# An antibody Fv against 3-dehydroquinate dehydratase

The surface this antibody covers on bacterial 3-dehydroquinate dehydratase is built mainly from two helical stretches and the loops that follow them. It offers a pair of neighbouring phenylalanines, several charged and polar side chains, and backbone groups available for hydrogen bonding.

Target sequence: MKKVLMMHGPSHNMFGHRDKNLYGTVTYEEINRKMEETAKELGLELEIFQSNHEGDFIDKVQEAFFQKVDAVIANPGGWTNSSIAVKDALDILTCPRVEVHMSNVFKKHNGTAQAETAKTATGVIIGFGAEAYCLALQAVAAILKD

Starting Fv: VH: QVQLQQPGTDLVKPGASVKLSCKASGYDFTKGAIHWVKQRPGQGLEWIGNIFPNSGKTNQNEKFKNKATLTVDKSSSTAYMHLSSLTSEDSAVYYCAIDLQRLDYWGQGTTLTVSS VL: DIVMTQSQKFMSTSVGDRVSVTCKASQNIGSFLAWYQQKPGQSPKALIYSASNRYSGVPDRFTGSGSGTDFTLTISDVQSEDLTEYFCEQYFRLPLTFGGGTKLEIK

Here is the predicted structure of the unmutated complex.
């Protein structure tokens, strides 16, 4: 069975509990439950990880590398632009990596907003809110089927 | 094509130090990790440690923490292992191996002989 | 450290046979196990990862099975080039550790 790691970035455990205009009303727990259901339907073994700490996130990427996970889905949140260390860690992966953001990060101020970690991802899913996560599982399933 | 080039042999005296090289080609050197493995004649394989060329981060077998130091030179796509205070117990073949998660390539190994 | 045990150091077989090489871990390692082939005077060559997944270019006659503590590499339709040494390796936890090896010999 193919192994997939979902990695949530800082404060993502608070989805549904703050700033509903930006993140909607769907909770972190509901996102993860739906991902687990979708992964089961796709025949994927899913592990879900979240941390507010760059070091934990980096260590988890390295663990995924050594454990030869078959794909990574990552929403690094603000670390996409603020953490060269997280970007460097994600860049060691040679498996498919799909980056997810709930909002369309490219619509921010004058089009100058960037997603630096996305530049080396296999694919990017942005702007679909909570649906982005299960769409990423579908994308991973398609890539791994080949 | 992914390749690792290691010198075939090296002869050193007890108490000396040696720096073993492992030149990589055929892939993005900043991806994945490089492992070092020891094999003595008639014995199994023993993991020394690894290094991530992108960050320079290492993980090392505690058994070798005072024996081996792992480094990389990104500009030459070369990994190095420095072995210090050599004894006859260090006489072995030393392999480097590229770990690209789903791709695994080994160098030919360097035969190190520590002899008076 | 996680100890990997290959209880048979030598196994006799013939070309065309089916042979199974076993490996036991000292603790549960899930499926984080690889198999390697090493011919005399050569570096190891990776065959299997995640207990059962073949690396690209590895012939179908090599199959891996098992999880937890007990693992098997099965070679169906043994070829003459397969009469060499096989190692298991766990990569569940550092330090990475290898089994002692199993040499396949002609009967």
């Amino acid at each position: 069975m193919k192994k997939v790691l979902m990695m949530h970035g800082p404060s993502h455990n608070m989805f549904g509990h703050r700033d509903k205009n930006l993140y909607g009303t769907v909770t972190y727990e509901e996102i993860n439950r739906k991902m687990e259901e979708t992964a089961k339907e796709l025949g994927l073994e899913l592990e879900i990880f979240q941390s507010n700490h760059e070091g934990d996130f980096i260590d988890k990427v390295q663990e995924a590398f050594f454990q030869k996970v078959d794909a990574v889905i990552a929403n690094p949140g603000g670390w996409t632009n603020s953490s060269i260390a997280v970007k460097d860690a994600l860049d060691i992966l040679t498996c498919p990596r799909v980056e997810v953001h709930m909002s369309n990060v490219f619509k921010k101020h004058n089009g100058t907003a960037q997603a630096e970690t996305a530049k080396t991802a296999t694919g990017v899913i942005i702007g679909f809110g909570a649906e982005a996560y299960c769409l990423a599982l579908q994308a991973v399933a398609a890539i791994l089927k080949d | 094509q992914v390749q690792l080039q290691q010198p075939g042999t090296d002869l050193v005296k007890p108490g000396a130090s040696v720096k073993l090289s492992c030149k990589a080609s055929g892939y993005d050197f900043t991806k994945g990790a490089i492992h070092w493995v020891k094999q003595r004649p008639g014995q199994g394989l023993e993991w020394i440690g690894n290094i991530f060329p992108n960050s320079g981060k290492t993980n090392q077998n505690e058994k070798f923490k005072n024996k081996a130091t792992l480094t990389v030179d990104k500009s030459s796509s070369t990994a190095y292992m420095h072995l210090s205070s050599l004894t006859s117990e260090d006489s072995a073949v030393y392999y480097c191996a590229i770990d690209l998660q789903r791709l695994d390539y080994w160098g030919q190994g360097t035969t190190l002989t520590v002899s008076s | 450290d996680i100890v990997m045990t290959q209880s048979q150091k030598f196994m006799s077989t013939s070309v065309g046979d089916r042979v199974s090489v076993t490996c036991k871990a000292s603790q549960n390692i899930g499926s984080f196990l690889a198999w390697y082939q090493q011919k005399p005077g050569q570096s190891p060559k990776a065959l299997i990862y995640s207990a059962s997944n073949r690396y690209s270019g590895v012939p179908d006659r090599f199959t891996g099975s098992g999880s937890g503590t007990d693992f098997t590499l099965t070679i169906s339709d043994v070829q003459s080039e397969d009469l060499t040494e096989y190692f298991c390796e766990q990569y569940f936890r550092l330090p990475l550790t290898f089994g002692g090896g199993t040499k396949l010999e002609i009967k």

All structures and outcomes here are computed from predicted complexes, and none is measured. Numbering is sequential along each chain and follows no antibody scheme. Each mutant is compared with the parent sequence, meaning the best design up to that point.

## The rim of the site

The first mutant combines heavy-chain K57W with light-chain F32Y/F92Y. In the parent, heavy-chain K57 hydrogen-bonds to target Q62, light-chain F32 rests against target K3 and Q67, and light-chain F92 just grazes Q67. Once these replacements are made, the binder is predicted to grip the target far more loosely than the parent does. No reliable bound arrangement emerges, so there are no new contacts to show which replacement is responsible.

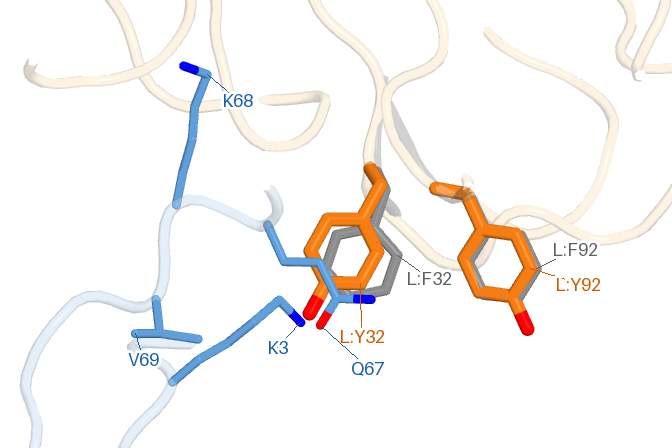
Light-chain F32Y/F92Y is laid onto the parent's pose, with old side chains in gray, new ones in orange, and target K3, Q67, K68 and V69 in blue. In every panel, a dashed line is a polar contact in that particular model; some don't hold up in repeat predictions, and the text doesn't count them.

The next mutant joins heavy-chain K31R/L100W to light-chain F32Y. Heavy-chain K31 hydrogen-bonds to the backbone of target D91, while heavy-chain L100 lies against target T94 and bonds to it through its own backbone. Modelling suggests that this combination severely hinders recognition of the target. The Fv cannot be placed with confidence. Tryptophan may be too bulky beside T94, but its effect is not isolated.

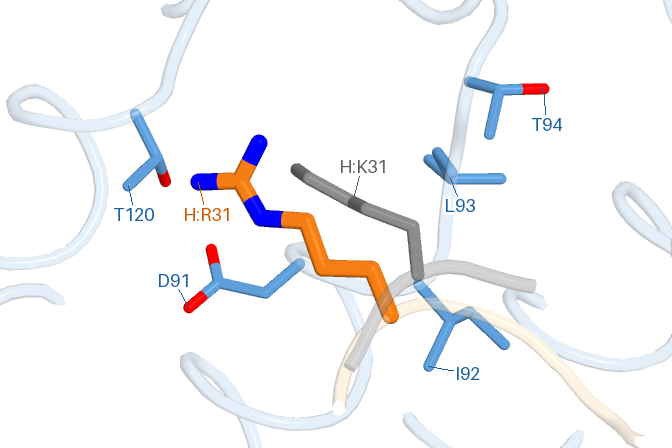
Heavy-chain K31R is overlaid on the parent's pose near target D91, I92, L93 and T94.

Light-chain F32Y/N53T/R93K changes the same ring beside target K3 and Q67, along with two residues that have no lasting target contact. This mutant is predicted to engage the target about as strongly as the parent does. Light-chain Y32 keeps the packing and adds a hydrogen bond to Q67, light-chain T53 brushes target M1 and K2, and light-chain K93 stays out of contact. An exposed hydrogen bond often just replaces one to water, which may explain the lack of gain. The starting Fv remains the parent.

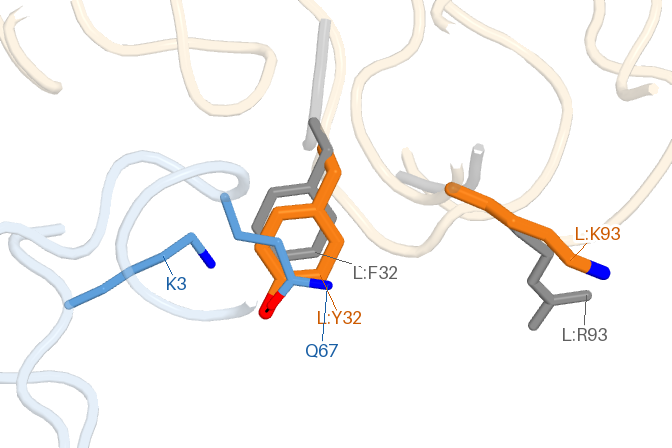
Light-chain F32Y/R93K is shown with target K3 and Q67.

## CDR-H3 and the target's loops

Heavy-chain L103E puts an acid in place of a CDR-H3 leucine that makes no steady contact with the target. If this replacement is made, binding is expected to be better. The glutamate makes no steady contact either, but its neighbours shift. Heavy-chain Q101 gains packing against target K68 and loses a hydrogen bond to the backbone of target C95, while heavy-chain R102 approaches the like-charged target K2. These changes do not clearly explain the gain, which may be an indirect effect on loop shape. L103E is carried forward.

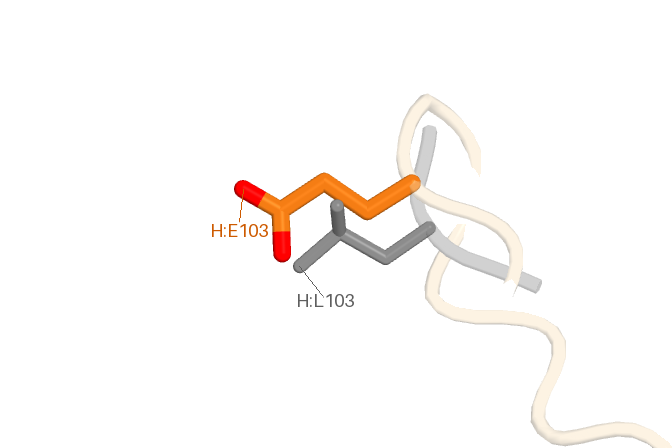
Heavy-chain L103E is shown with no target residue close enough to draw.

Heavy-chain Q101L comes next, with light-chain F32R/Y49V. Heavy-chain Q101 sits against target F65, K68 and C95, hydrogen-bonds to the backbone of V69 and T94, and bonds to K68 through its own backbone. In this parent, light-chain F32 touches target Q67, and light-chain Y49, a framework residue, hydrogen-bonds to target K2 and D70 while leaning on K68 and D70. In this mutant, the predicted bond with the target is much weaker than in the parent. The complex has no well-defined arrangement. Leucine and valine cannot form side-chain hydrogen bonds, and arginine adds positive charge near target lysines, so any of the three could contribute.

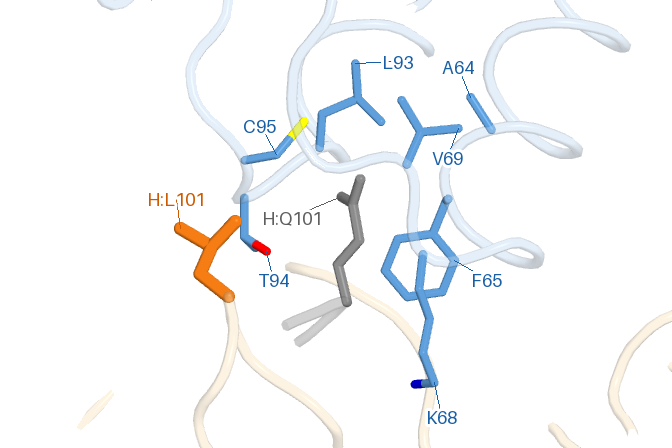
Heavy-chain Q101L is laid onto the parent's pose among target F65, K68, V69, T94 and C95.

Heavy-chain Q101G with light-chain F32Y/Y49F alters the same three contact residues. With these replacements, the binder is expected to hold the target far more loosely than the parent does. Again no dependable pose is found, and the parent stays. Since F32Y is tolerated in an earlier mutant, suspicion falls on the missing glutamine side chain, the missing hydroxyl of light-chain Y49, or both.

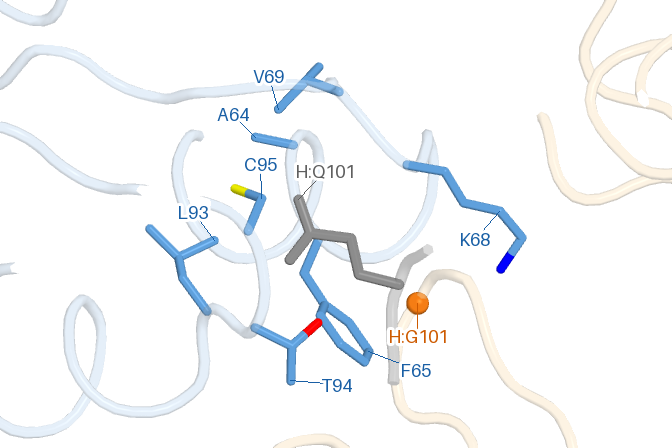
Heavy-chain Q101G is shown with target F65, K68, V69, T94 and C95.

## Around the target's phenylalanine pair

Heavy-chain A33S is combined with light-chain Y91H/F92Y. Heavy-chain A33 touches target F65, light-chain Y91 lies against target Q67 and K68, and light-chain F92 has no steady contact in this parent. Our model suggests that these replacements greatly enhance recognition of the target.

Heavy-chain S33 and light-chain H91 keep the old packing, and H91 adds a hydrogen bond to the backbone of target F66. Light-chain Y92 bonds to Q67 through its own backbone. Nearby, heavy-chain H35 now meets F66 and heavy-chain F52 meets target Q62. Heavy-chain Q101 gains a hydrogen bond to target T94, though it loses its V69 bond and K68 packing. The smaller histidine may let the target helix settle more closely between the two chains, but the credit belongs to the set. All three enter the parent sequence.

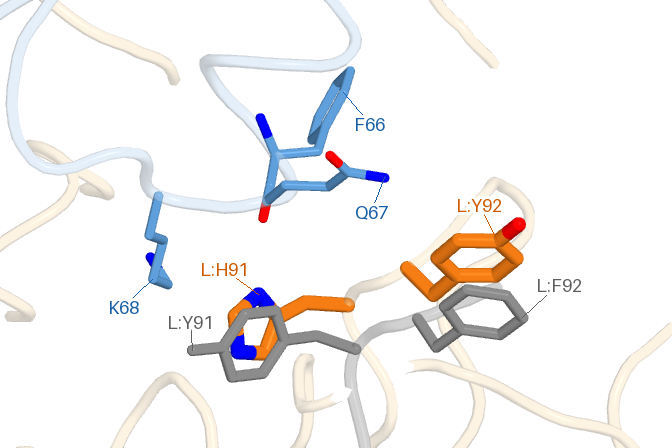
Light-chain Y91H/F92Y is shown beside target F66, Q67 and K68.

## The heavy-chain loops along the helices

Heavy-chain K57W/R102K is paired with light-chain F32Y. Heavy-chain K57 now has no stable contact, heavy-chain R102 sits near target K2, and light-chain F32 touches target K3 and Q67. The mutant is computed to engage the target about as strongly as the parent does, and is not kept. Heavy-chain W57 spreads over target I58, A85, D88 and A89. Heavy-chain K102 forms a salt bridge with target D70 while staying near K2, and light-chain Y32 keeps the old packing. Added contacts do not guarantee a better prediction.

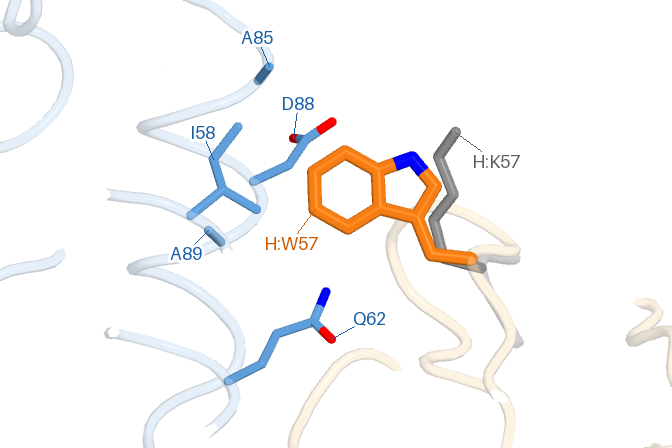
Heavy-chain K57W is shown with target I58, Q62, A85, D88 and A89.

Consider next heavy-chain F52I/L100F with light-chain Y92Q. Heavy-chain F52 nestles against target Q62, F65, F66 and I92, while the backbones of heavy-chain L100 and light-chain Y92 bond to target T94 and Q67, respectively. If these replacements are made, binding is predicted to be poorer. Heavy-chain I52 reaches only I92, and heavy-chain F100 touches T94 without the hydrogen bond, whereas light-chain Q92 keeps its bond. Losing the ring against the phenylalanine pair is a plausible cause, though the change beside T94 may share the blame.

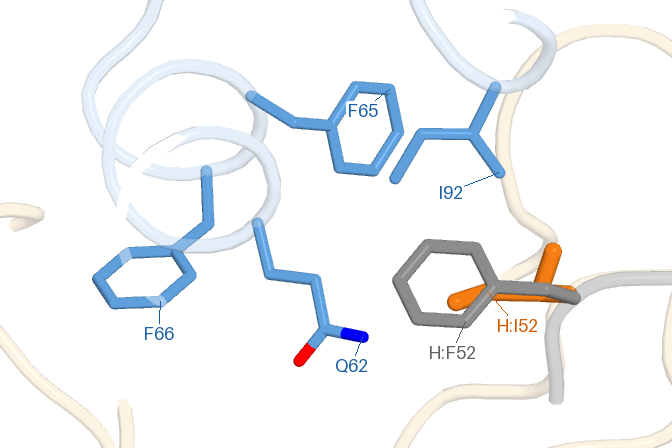
Heavy-chain F52I is shown with target Q62, F65, F66 and I92.

Heavy-chain K31R, now alone, replaces the lysine that bonds to the backbone of target D91. In this mutant, the modelled bond with the target is about as strong as in the parent. Arginine gives up D91 and leans on target T94, and a backbone hydrogen bond between heavy-chain G32 and target I92 is lost. The exchange appears roughly even, and the parent keeps lysine.

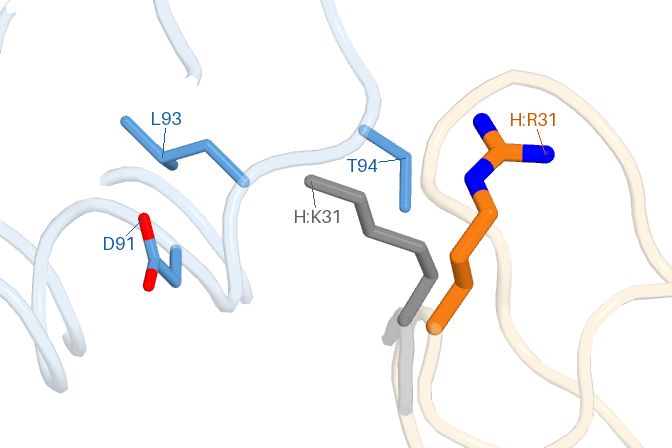
Heavy-chain K31R is shown near target D91, L93 and T94.

Heavy-chain F52L/D99K is joined by light-chain F32L. Heavy-chain F52 covers the phenylalanine pair, heavy-chain D99 touches target F65 and forms a salt bridge with target K68, and light-chain F32 lies against target K3 and Q67. Once these are replaced, the binder is predicted to grip far more loosely than the parent does. It finds no convincing position on the target. A likely reason is that lysine turns attraction to K68 into repulsion just as two aromatic surfaces are removed.

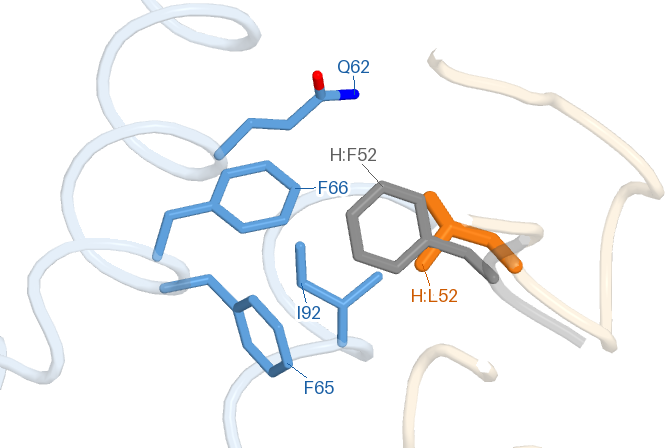
Heavy-chain F52L is overlaid on the parent's pose beside target Q62, F65, F66 and I92.

Heavy-chain K57W/R102K/D104E replaces the arginine near target K2 and two residues without steady contacts. Modelling suggests that this set enhances recognition of the target. Heavy-chain W57 again covers target I58, A85, D88 and A89, a largely nonpolar patch suited to a broad ring. As in the earlier K57W/R102K mutant, heavy-chain S55 meets D88 and heavy-chain N59 bonds to target Q62. Heavy-chain K102 pairs with target D70, this time away from K2, while heavy-chain E104 only skims target K68.

That earlier mutant, which merely matches the same parent, carries light-chain F32Y and lacks D104E. The difference could therefore come from the longer acid, from keeping phenylalanine, or from both. All three heavy-chain replacements are carried forward.

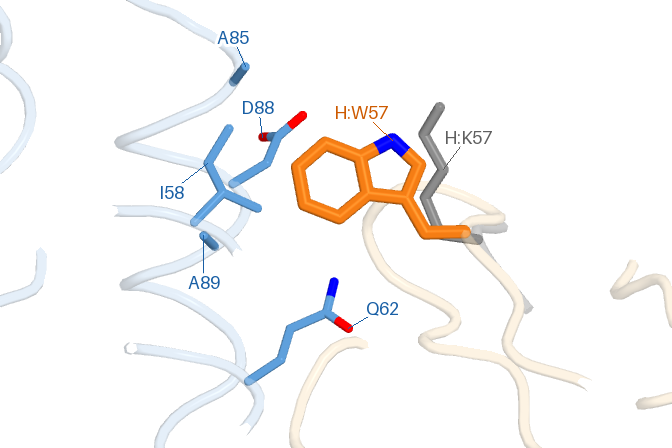
Heavy-chain K57W is shown against target I58, Q62, A85, D88 and A89.

Heavy-chain F52L/D99N with light-chain F32L returns to the residues facing the target's phenylalanine pair, K68, and K3 with Q67. This mutant is predicted to engage the target much less strongly than the parent does. Heavy-chain L52 retains only target I92, heavy-chain N99 touches F65 without a salt bridge, and light-chain L32 loses K3. Heavy-chain W57 also slips off target I58 and A85. Even without a charge reversal, removing the acid and both rings together appears costly.

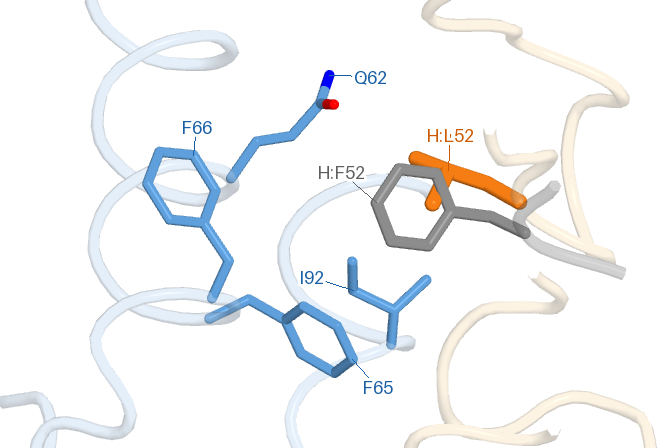
Heavy-chain F52L is shown with target Q62, F65, F66 and I92.

## CDR-L3 beside target Q67

Light-chain Y92R replaces a tyrosine whose backbone hydrogen-bonds to target Q67. If this replacement is made, binding is expected to be comparable. Arginine keeps that bond, presumably because it does not involve the side chain, and heavy-chain K102 moves near target K2. The parent keeps tyrosine.

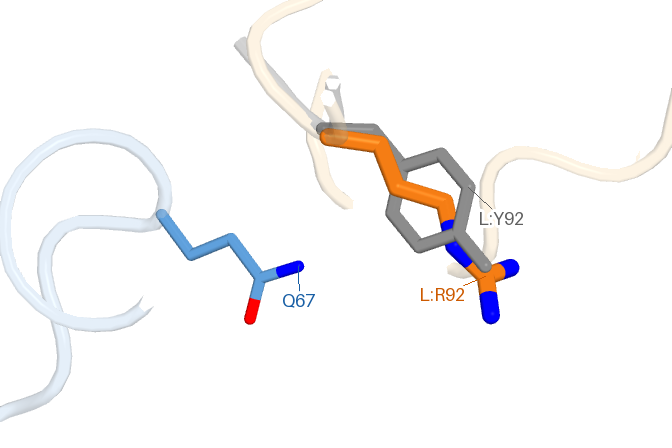
Light-chain Y92R is shown beside target Q67.

## The whole interface

The best design overall carries heavy-chain A33S/K57W/R102K/L103E/D104E and light-chain Y91H/F92Y. Its interface is confidently modelled, and its predicted binding is far better than that of the starting Fv.

Final Fv: VH: QVQLQQPGTDLVKPGASVKLSCKASGYDFTKGSIHWVKQRPGQGLEWIGNIFPNSGWTNQNEKFKNKATLTVDKSSSTAYMHLSSLTSEDSAVYYCAIDLQKEEYWGQGTTLTVSS VL: DIVMTQSQKFMSTSVGDRVSVTCKASQNIGSFLAWYQQKPGQSPKALIYSASNRYSGVPDRFTGSGSGTDFTLTISDVQSEDLTEYFCEQHYRLPLTFGGGTKLEIK

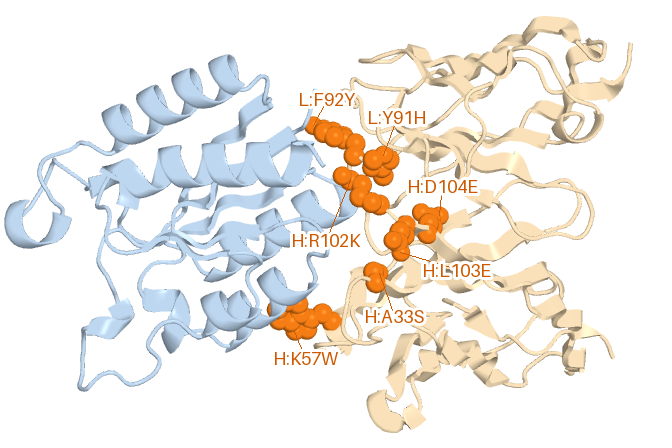
The final complex shows the target in pale blue and the binder in pale orange, with side chains that differ from the start as orange spheres.

At the centre of this site, the predictions favor an aromatic ring at heavy-chain 52 against target F65 and F66, an acid at heavy-chain 99 opposite target K68, and a glutamine at heavy-chain 101 to bond with the loop at target T94 and C95. In the light chain, they favor an aromatic residue at 32 and retain tyrosine at 49. These preferences are inferred from mutants with several replacements.

Around that centre, the predictions favor two sets. One is serine at heavy-chain 33 with histidine and tyrosine at light-chain 91 and 92. The other is tryptophan at heavy-chain 57 over the helical patch, with lysine at 102 facing target D70 and glutamate at 104. Glutamate at heavy-chain 103 is favored on its own despite lacking a direct contact, and heavy-chain 31 and light-chain 92 both tolerate arginine. The combinations to avoid are those that trade the interface rings for aliphatic side chains, remove the acid facing K68, or strip away the glutamine that holds the target's loop.